# Tuning a minibinder against a Bacillaceae excisionase

The target was an excisionase from Bacillaceae, possibly a single domain of the protein. Its site was a largely helical surface mixing aliphatic and aromatic side chains with charged ones, and the binder was an 80-residue miniprotein.

Target sequence: MILNELGKLYSVETVAELLDVEEQTIRKWIKEGKLKALKLAGTTLKVAETELERFVLQAFYQSSKGGK

Starting binder: MSTAEIAERIMESVKSKGFSGYESLEDAARFILEKLREYGISSKESIKEMIKAFRKLGKETGDKPFIAAITYKIKRILAQ

A model of the two together, with the target as the first chain:
């Protein structure tokens, strides 16, 4: 089931709160393609839980290696 | 001892433990939770206040991505 594989869907506001950054930063990352989002009902952006986990793990890995 | 001082000491301990790589994120988050318990910080509300202190420390030290990843994982563990 595609919905089960996506997990929970988060608003940009919730993602910003979870990552402790500004919403503008989340929107910038989505625009740049660094964080994938679903566009619902015209302009509503949602981030799948699985995509957020992928992004977080990549950020942690890059920081632990003195990353770029 | 202030929340800022506690946050600094805990983060120093995390870095001295040398958590790294993809598989270490949950271990680092659980290590921080245990250190918070040692300081008497174990309620969800008090941990949320400590997360604010970690965020502020991340801004000051330039460790924002590391702090963001760890606080995300802590929040996920608390939600279980």
């Amino acid at each position: 089931m595609i919905l089960n594989e996506l997990g929970k869907l988060y608003s940009v506001e919730t993602v910003a709160e979870l990552l402790d950054v500004e919403e503008q930063t989340i929107r910038k990352w989505i625009k740049e393609g660094k964080l994938k989002a679903l566009k619902l009902a015209g302009t509503t952006l949602k981030v799948a839980e699985t995509e957020l986990e992928r992004f977080v793990l990549q950020a942690f890995y890059q920081s632990s290696k003195g990353g770029k | 001892m202030s929340t800022a001082e506690i946050a600094e000491r805990i983060m120093e301990s995390v870095k001295s433990k040398g958590f790294s790589g993809y598989e270490s994120l949950e271990d680092a988050a659980r290590f921080i939770l245990e250190k918070l318990r040692e300081y008497g910080i174990s309620s969800k509300e008090s941990i949320k206040e400590m997360i604010k202190a970690f965020r502020k420390l991340g801004k000051e030290t330039g460790d924002k991505p590391f702090i963001a990843a760890i606080t995300y994982k802590i929040k996920r563990i608390l939600a279980q």

Every structure and outcome here was predicted by a model, and none has been checked at the bench.

## The binder's loop and neighboring helices

The starting binder, the current lead at the outset, could not be placed reliably on the target, so its residues had no assignable contacts. Round 1 changed S to F at position 20 and S to E at 24, in the loop after helix 1, plus A to S at 68 and K to E at 75 in helix 4. With these in the binder, predicted affinity fell. Placement remained uncertain, leaving no structural explanation.

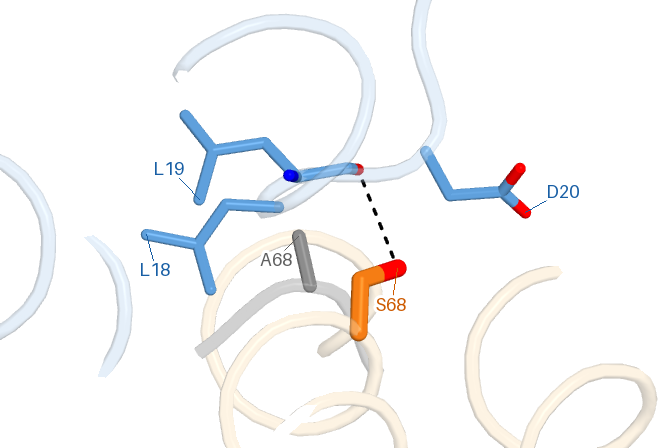
A to S at binder position 68 near target L18, L19 and D20, with the old side chain gray, the new one orange and target residues blue. These views use one predicted model apiece and draw its polar contacts as dashes; the discussion ignores those that don't recur across predictions.

Round 2 changed D to E at position 27 in helix 2. This replacement had essentially no effect on predicted binding. It lengthened an acid without altering its charge, and the pose stayed unresolved.

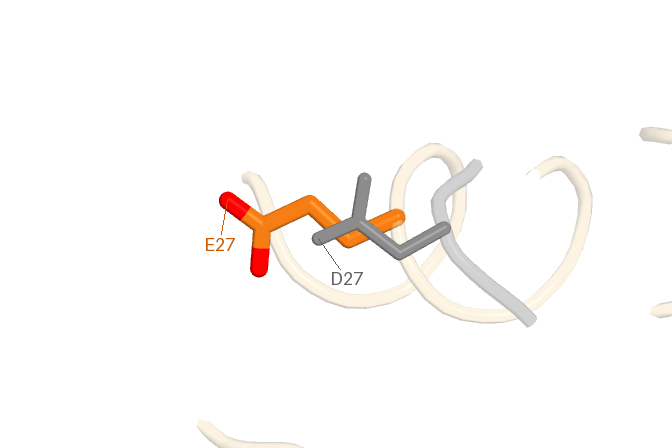
D to E at binder position 27, with no target residue near enough to draw.

Round 3 combined S to G at loop position 24, L to R at 25 in helix 2 and R to M at 55 in helix 3. Set against the current lead, the variant was a weaker predicted binder, again without a dependable pose to interpret.

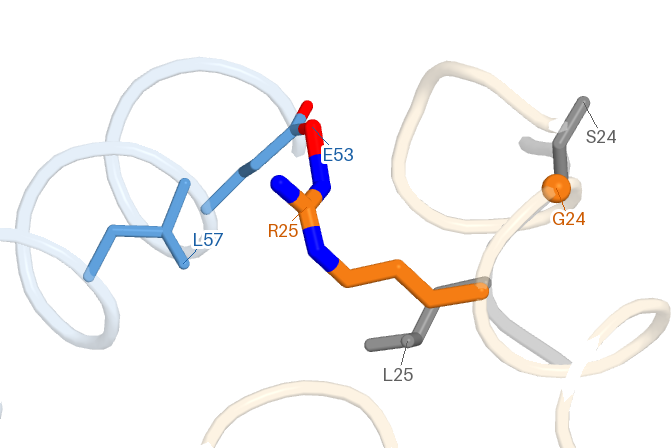
L to R at binder position 25 and S to G at 24, superposed near target E53 and L57.

Round 4 changed F to P at position 19 and E to A at 23, both in the loop, and K to E at 64 in helix 4, none with known partners. With these in place, predicted affinity rose sharply, and the variant became the current lead. A defined pose emerged, with P19 against target F60, Y61 and S64. Binder E64 grazed target W29, while A23 made no lasting contact. Proline restricts the backbone and stacks well on aromatic rings, so it may have settled the loop, though its contribution was not isolated.

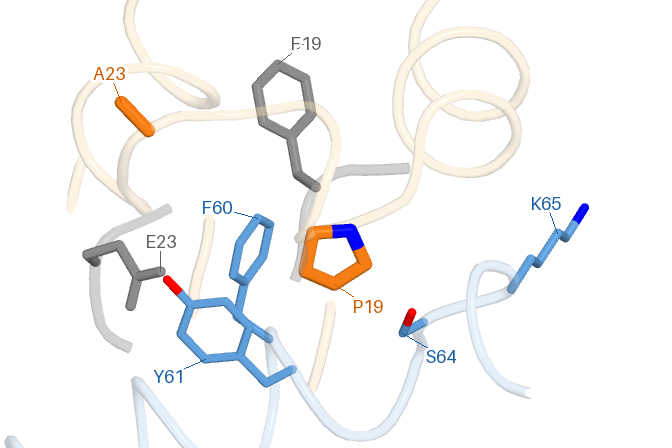
F to P at binder position 19 and E to A at 23, superposed near target F60, Y61, S64 and K65.

## The hydrophobic face

Round 5 changed L to M at position 25, A to Y at 68 and Y to V at 72. Binder L25 had rested on target L57 and F60, and A68 on L19 and W29. Y72 had lain against target L18, L19, L52, E53 and V56, hydrogen-bonding to E53. The replacements severely impaired predicted binding, and the pose was no longer reliable. Valine offers neither tyrosine's broad ring nor its hydroxyl, and a ring at 68 may have crowded the interface.

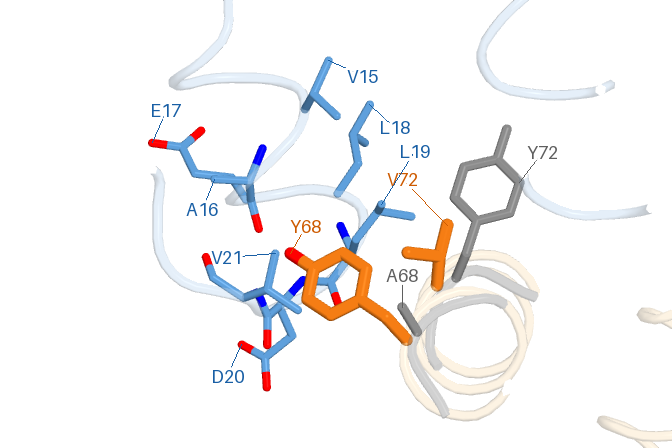
Y to V at binder position 72 and A to Y at 68, superposed near target residues V15 through V21.

Round 6 changed R to N at position 55, F to Y at 66 and A to H at 68. Binder R55 had contacted target D20 and V21, with a hydrogen bond to the D20 backbone and a salt bridge to E22. F66 had touched target F60 and S63, and A68 had touched L19 and W29. The variant was a far weaker predicted binder, with no settled placement. Bulk at 68 was again a suspect, as was added polarity beside target F60.

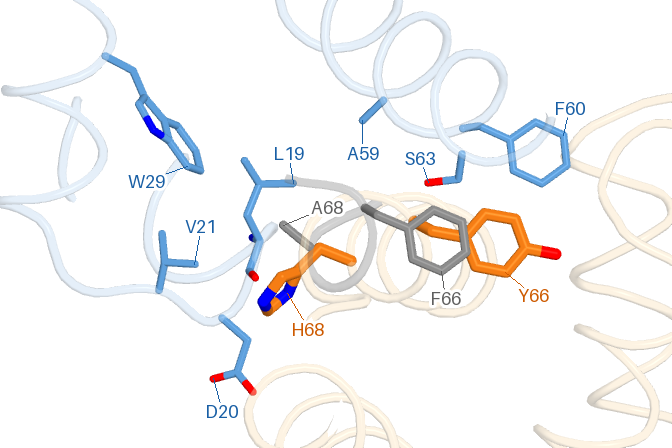
F to Y at binder position 66 and A to H at 68, near target L19, W29, F60 and S63.

## The rim and the target's W29

Round 7 changed K to Q at position 73, a helix 4 residue with no persistent partner. With glutamine there, predicted affinity fell. It found no partner either, so contacts did not explain the loss.

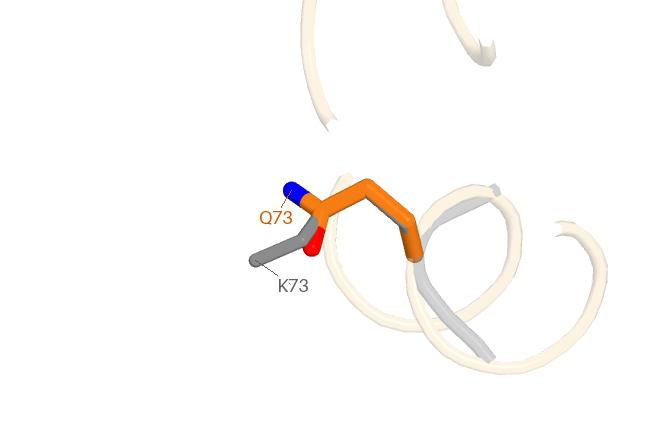
K to Q at binder position 73, with no target residue in drawing range.

Round 8 changed K to D at position 15 in helix 1, also without a steady contact. This replacement strongly impaired predicted binding. D15 brushed the target's terminal K68, and binder R55 lost its salt bridge to target E22. The effect was perhaps indirect, since aspartate reverses the charge and is a poor helix former.

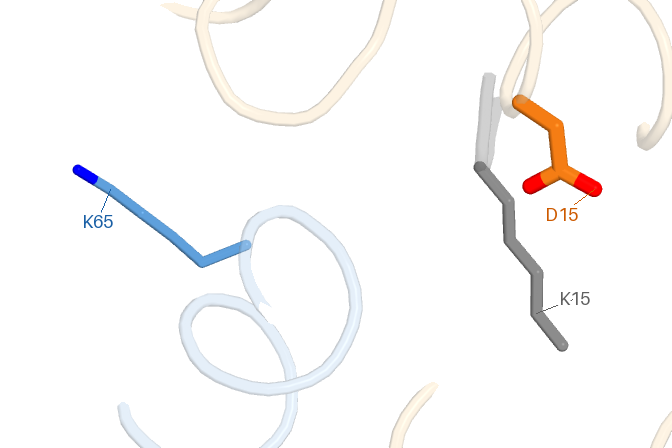
K to D at binder position 15, near target K65.

Round 9 paired K to F at that same position with I to V at 70, where isoleucine had leaned on target F60. The variant was predicted to bind much more weakly than the current lead, and its pose became uncertain. Shortening 70 may have loosened the packing around F60, but losing K15 had already been costly in round 8.

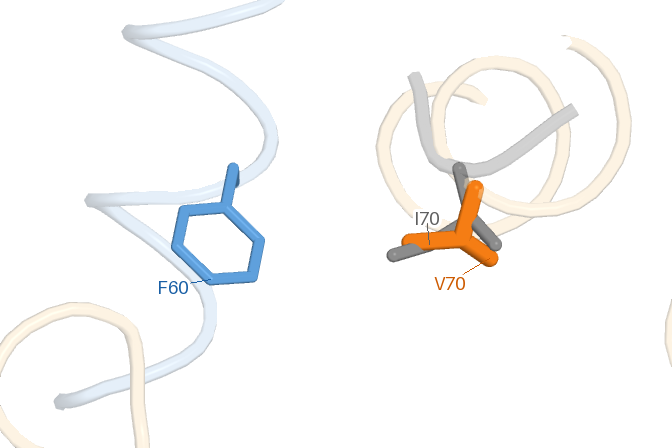
I to V at binder position 70, beside target F60.

Round 10 changed P to E at position 65, early in helix 4, where proline had sat against target W29. With glutamate in the binder, predicted affinity rose, and this became the current lead. E65 kept the W29 contact and reached target K34, forming a salt bridge. Its methylenes could apparently serve the indole while its carboxylate met the lysine.

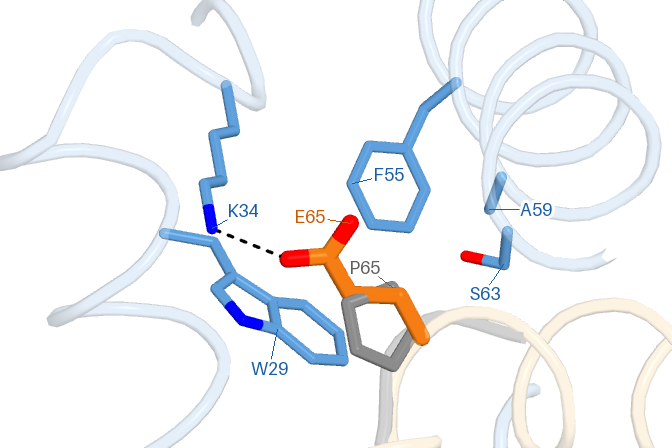
P to E at binder position 65, near target W29, K34 and F55.

Round 11 changed K to R at position 15, Y to W at 22, E to G at 64 and F to H at 66. The old K15 had skimmed target K68, Y22 had skimmed F60, and E64 had skimmed T25 and W29, while F66 had pressed on F60 and S63. Together the replacements greatly impaired predicted binding, leaving no trustworthy pose. Histidine may have been a poor partner for target F60, and glycine may have weakened the start of helix 4.

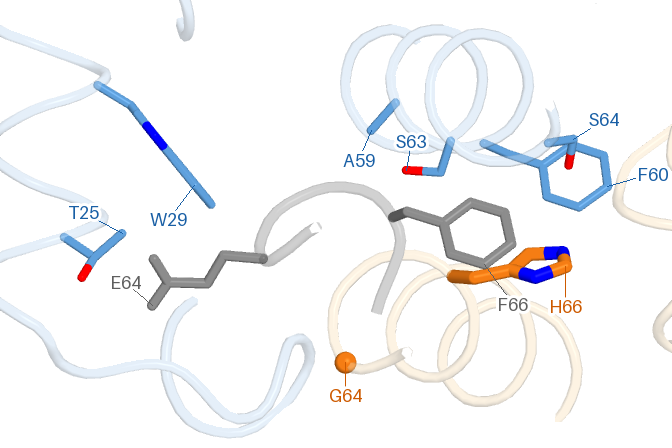
F to H at binder position 66 and E to G at 64, near target T25, W29, F60 and S63.

## Helices 3 and 4 against D20, E53 and F60

Round 12 changed S to K at position 13, K to R at 35, I to F at 51 and R to K at 76. The first two had no stable partners, binder I51 had touched target D20, and R76 had formed a salt bridge with target E53. The variant was a stronger predicted binder and became the current lead. F51 and K76 kept those same interactions, and K13 and R35 added none, so the contacts left the gain unexplained.

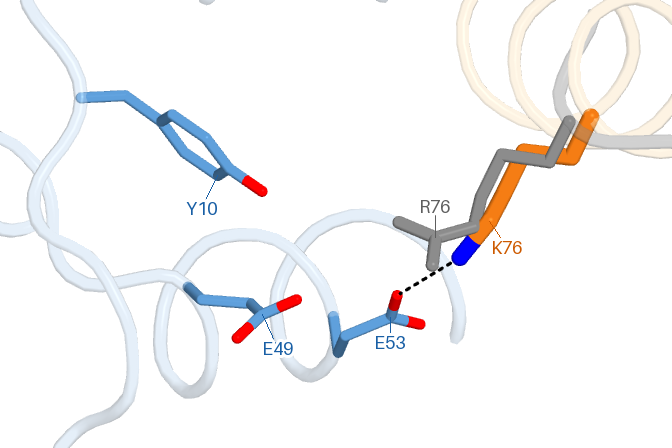
R to K at binder position 76, near target Y10, E49 and E53.

Round 13 combined A to S at position 69, where alanine had met target V56 and F60, with K to Q at the noncontacting position 73. With both in the binder, predicted affinity rose, and both were carried forward. S69 additionally reached target A59, while Q73 stayed clear of the target. Binder P19 lost target S64, A68 lost its close packing with L19, and R55 lost its backbone hydrogen bond to D20. A snug fit for the small serine was a plausible cause, since Q73 alone had hurt, but that was in an earlier background and serine was never tried alone.

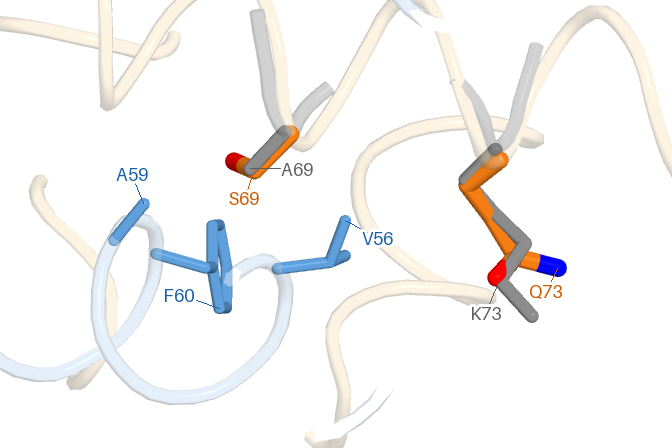
A to S at binder position 69 and K to Q at 73, with target V56, A59 and F60.

Round 14 changed R to N at position 55, E to L at 64, F to L at 66 and K to V at 75. Binder R55 and K75 had both formed salt bridges with target D20, and K75 had also touched L18 and hydrogen-bonded to the E17 backbone. E64 had grazed target T25 and W29, and F66 had rested on F60. These replacements badly impaired predicted binding, and the pose lost its definition. Stripping both positive partners from D20 may have contributed, as may losing the ring at 66.

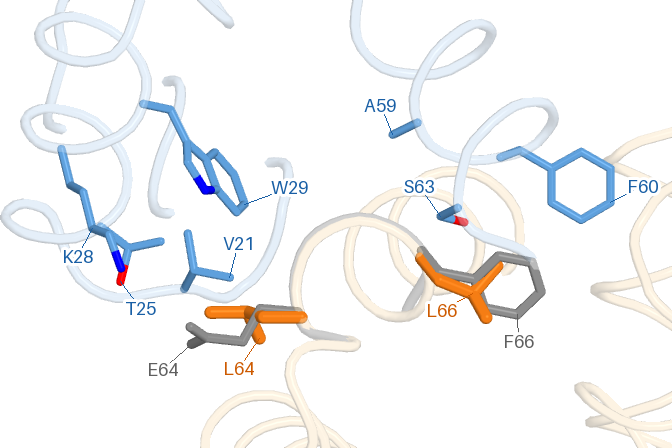
F to L at binder position 66 and E to L at 64, near target T25, W29, F60 and S63.

Round 15 changed only R to S at position 55, the arginine paired with target D20. Against the current lead, the variant was a roughly equivalent predicted binder and was not kept. S55 hydrogen-bonded to the D20 backbone, while binder P19, L25 and T71 picked up target S64, L57 and L19, respectively. These gains may have offset the lost salt bridge, which was evidently dispensable here.

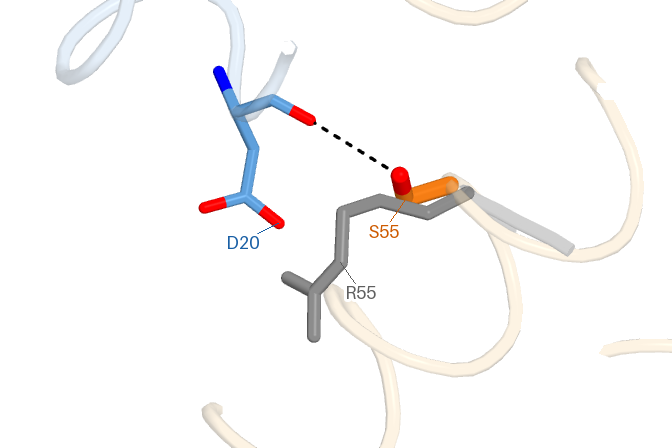
R to S at binder position 55, beside target D20.

Round 16 changed R to I at position 55, D to K at 63, E to Y at 64 and F to M at 66. Binder R55 had paired with target D20, D63 had no steady partner, E64 had skimmed T25 and W29, and F66 had met F60. With this set, predicted affinity fell steeply. I55 still touched target D20, K63 brushed S63, Y64 reached V21, and M66 met F60 and S63. However, binder P19 lost target F60, and S69 lost both A59 and F60, suggesting that the packing around that ring had come loose.

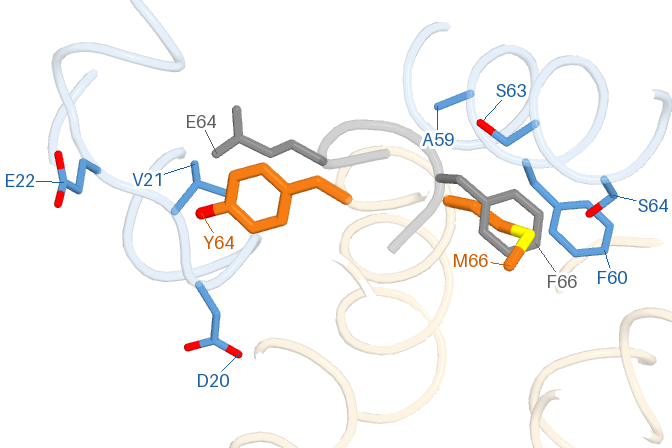
F to M at binder position 66 and E to Y at 64, near target V21, F60 and S63.

Round 17 changed R to K at position 55, A to G at 68 and S to K at 69. Binder R55 had paired with target D20, A68 had lightly touched L19, V21 and W29, and S69 had nestled against V56, A59 and F60. The replacements heavily impaired predicted binding. K55 touched target D20 and V21 and bridged to E22, while G68 grazed only L19 and V21. K69 lay against target F55 and V56, hydrogen-bonding to the F55 backbone. Binder L25 gained target V56, E64 a hydrogen bond to T25, and E65 a contact with F55, but E65 lost its packing with K34 and I70 lost F60. The long lysine and flexible glycine may have shifted helix 4 off its seat.

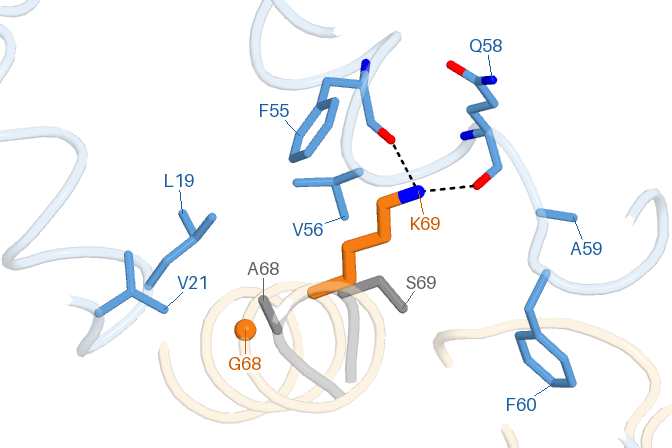
S to K at binder position 69 and A to G at 68, near target L19, F55, V56 and F60.

## The interface as a whole

The best design was the lead from round 13, carrying the replacements from rounds 4, 10, 12 and 13. It had a confidently modelled interface and was predicted to bind far better than the start.

Final binder: MSTAEIAERIMEKVKSKGPSGYASLEDAARFILERLREYGISSKESIKEMFKAFRKLGKETGDEEFIASITYQIKKILAQ

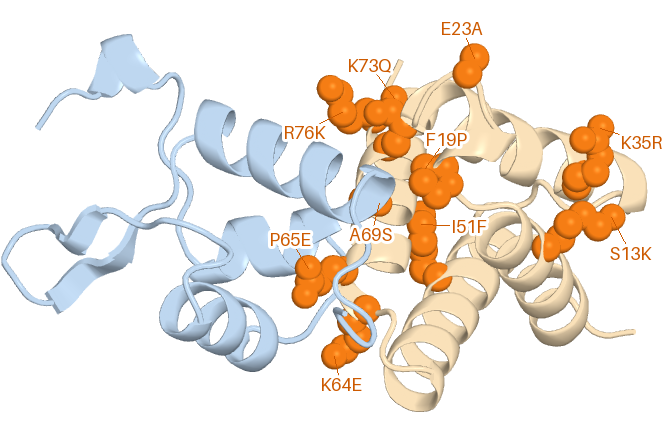
The final complex, with the target pale blue, the binder pale orange and side chains differing from the start as orange spheres.

The predictions favored a binder that enclosed target F60 with nonpolar side chains, here P19, L25, A28, F66 and I70, with P19 also meeting Y61. They favored small residues at binder positions 68 and 69, and a broad tyrosine at 72 to cover target L18, L19, L52 and V56 while hydrogen-bonding to E53. Complementary charges bordered this core, with binder E65 at target K34 and W29, K75 at D20, and K76 at E53. E65 was the only gain traced to a single replacement, and position 55 accepted either arginine or serine.

The predictions disfavored aspartate at binder position 15, even though it lay at the periphery. They also disfavored every variant that replaced F66, I70, Y72 or K75, or put a bulky side chain at 68 or 69, although those changes always came with others and their separate costs remained unknown.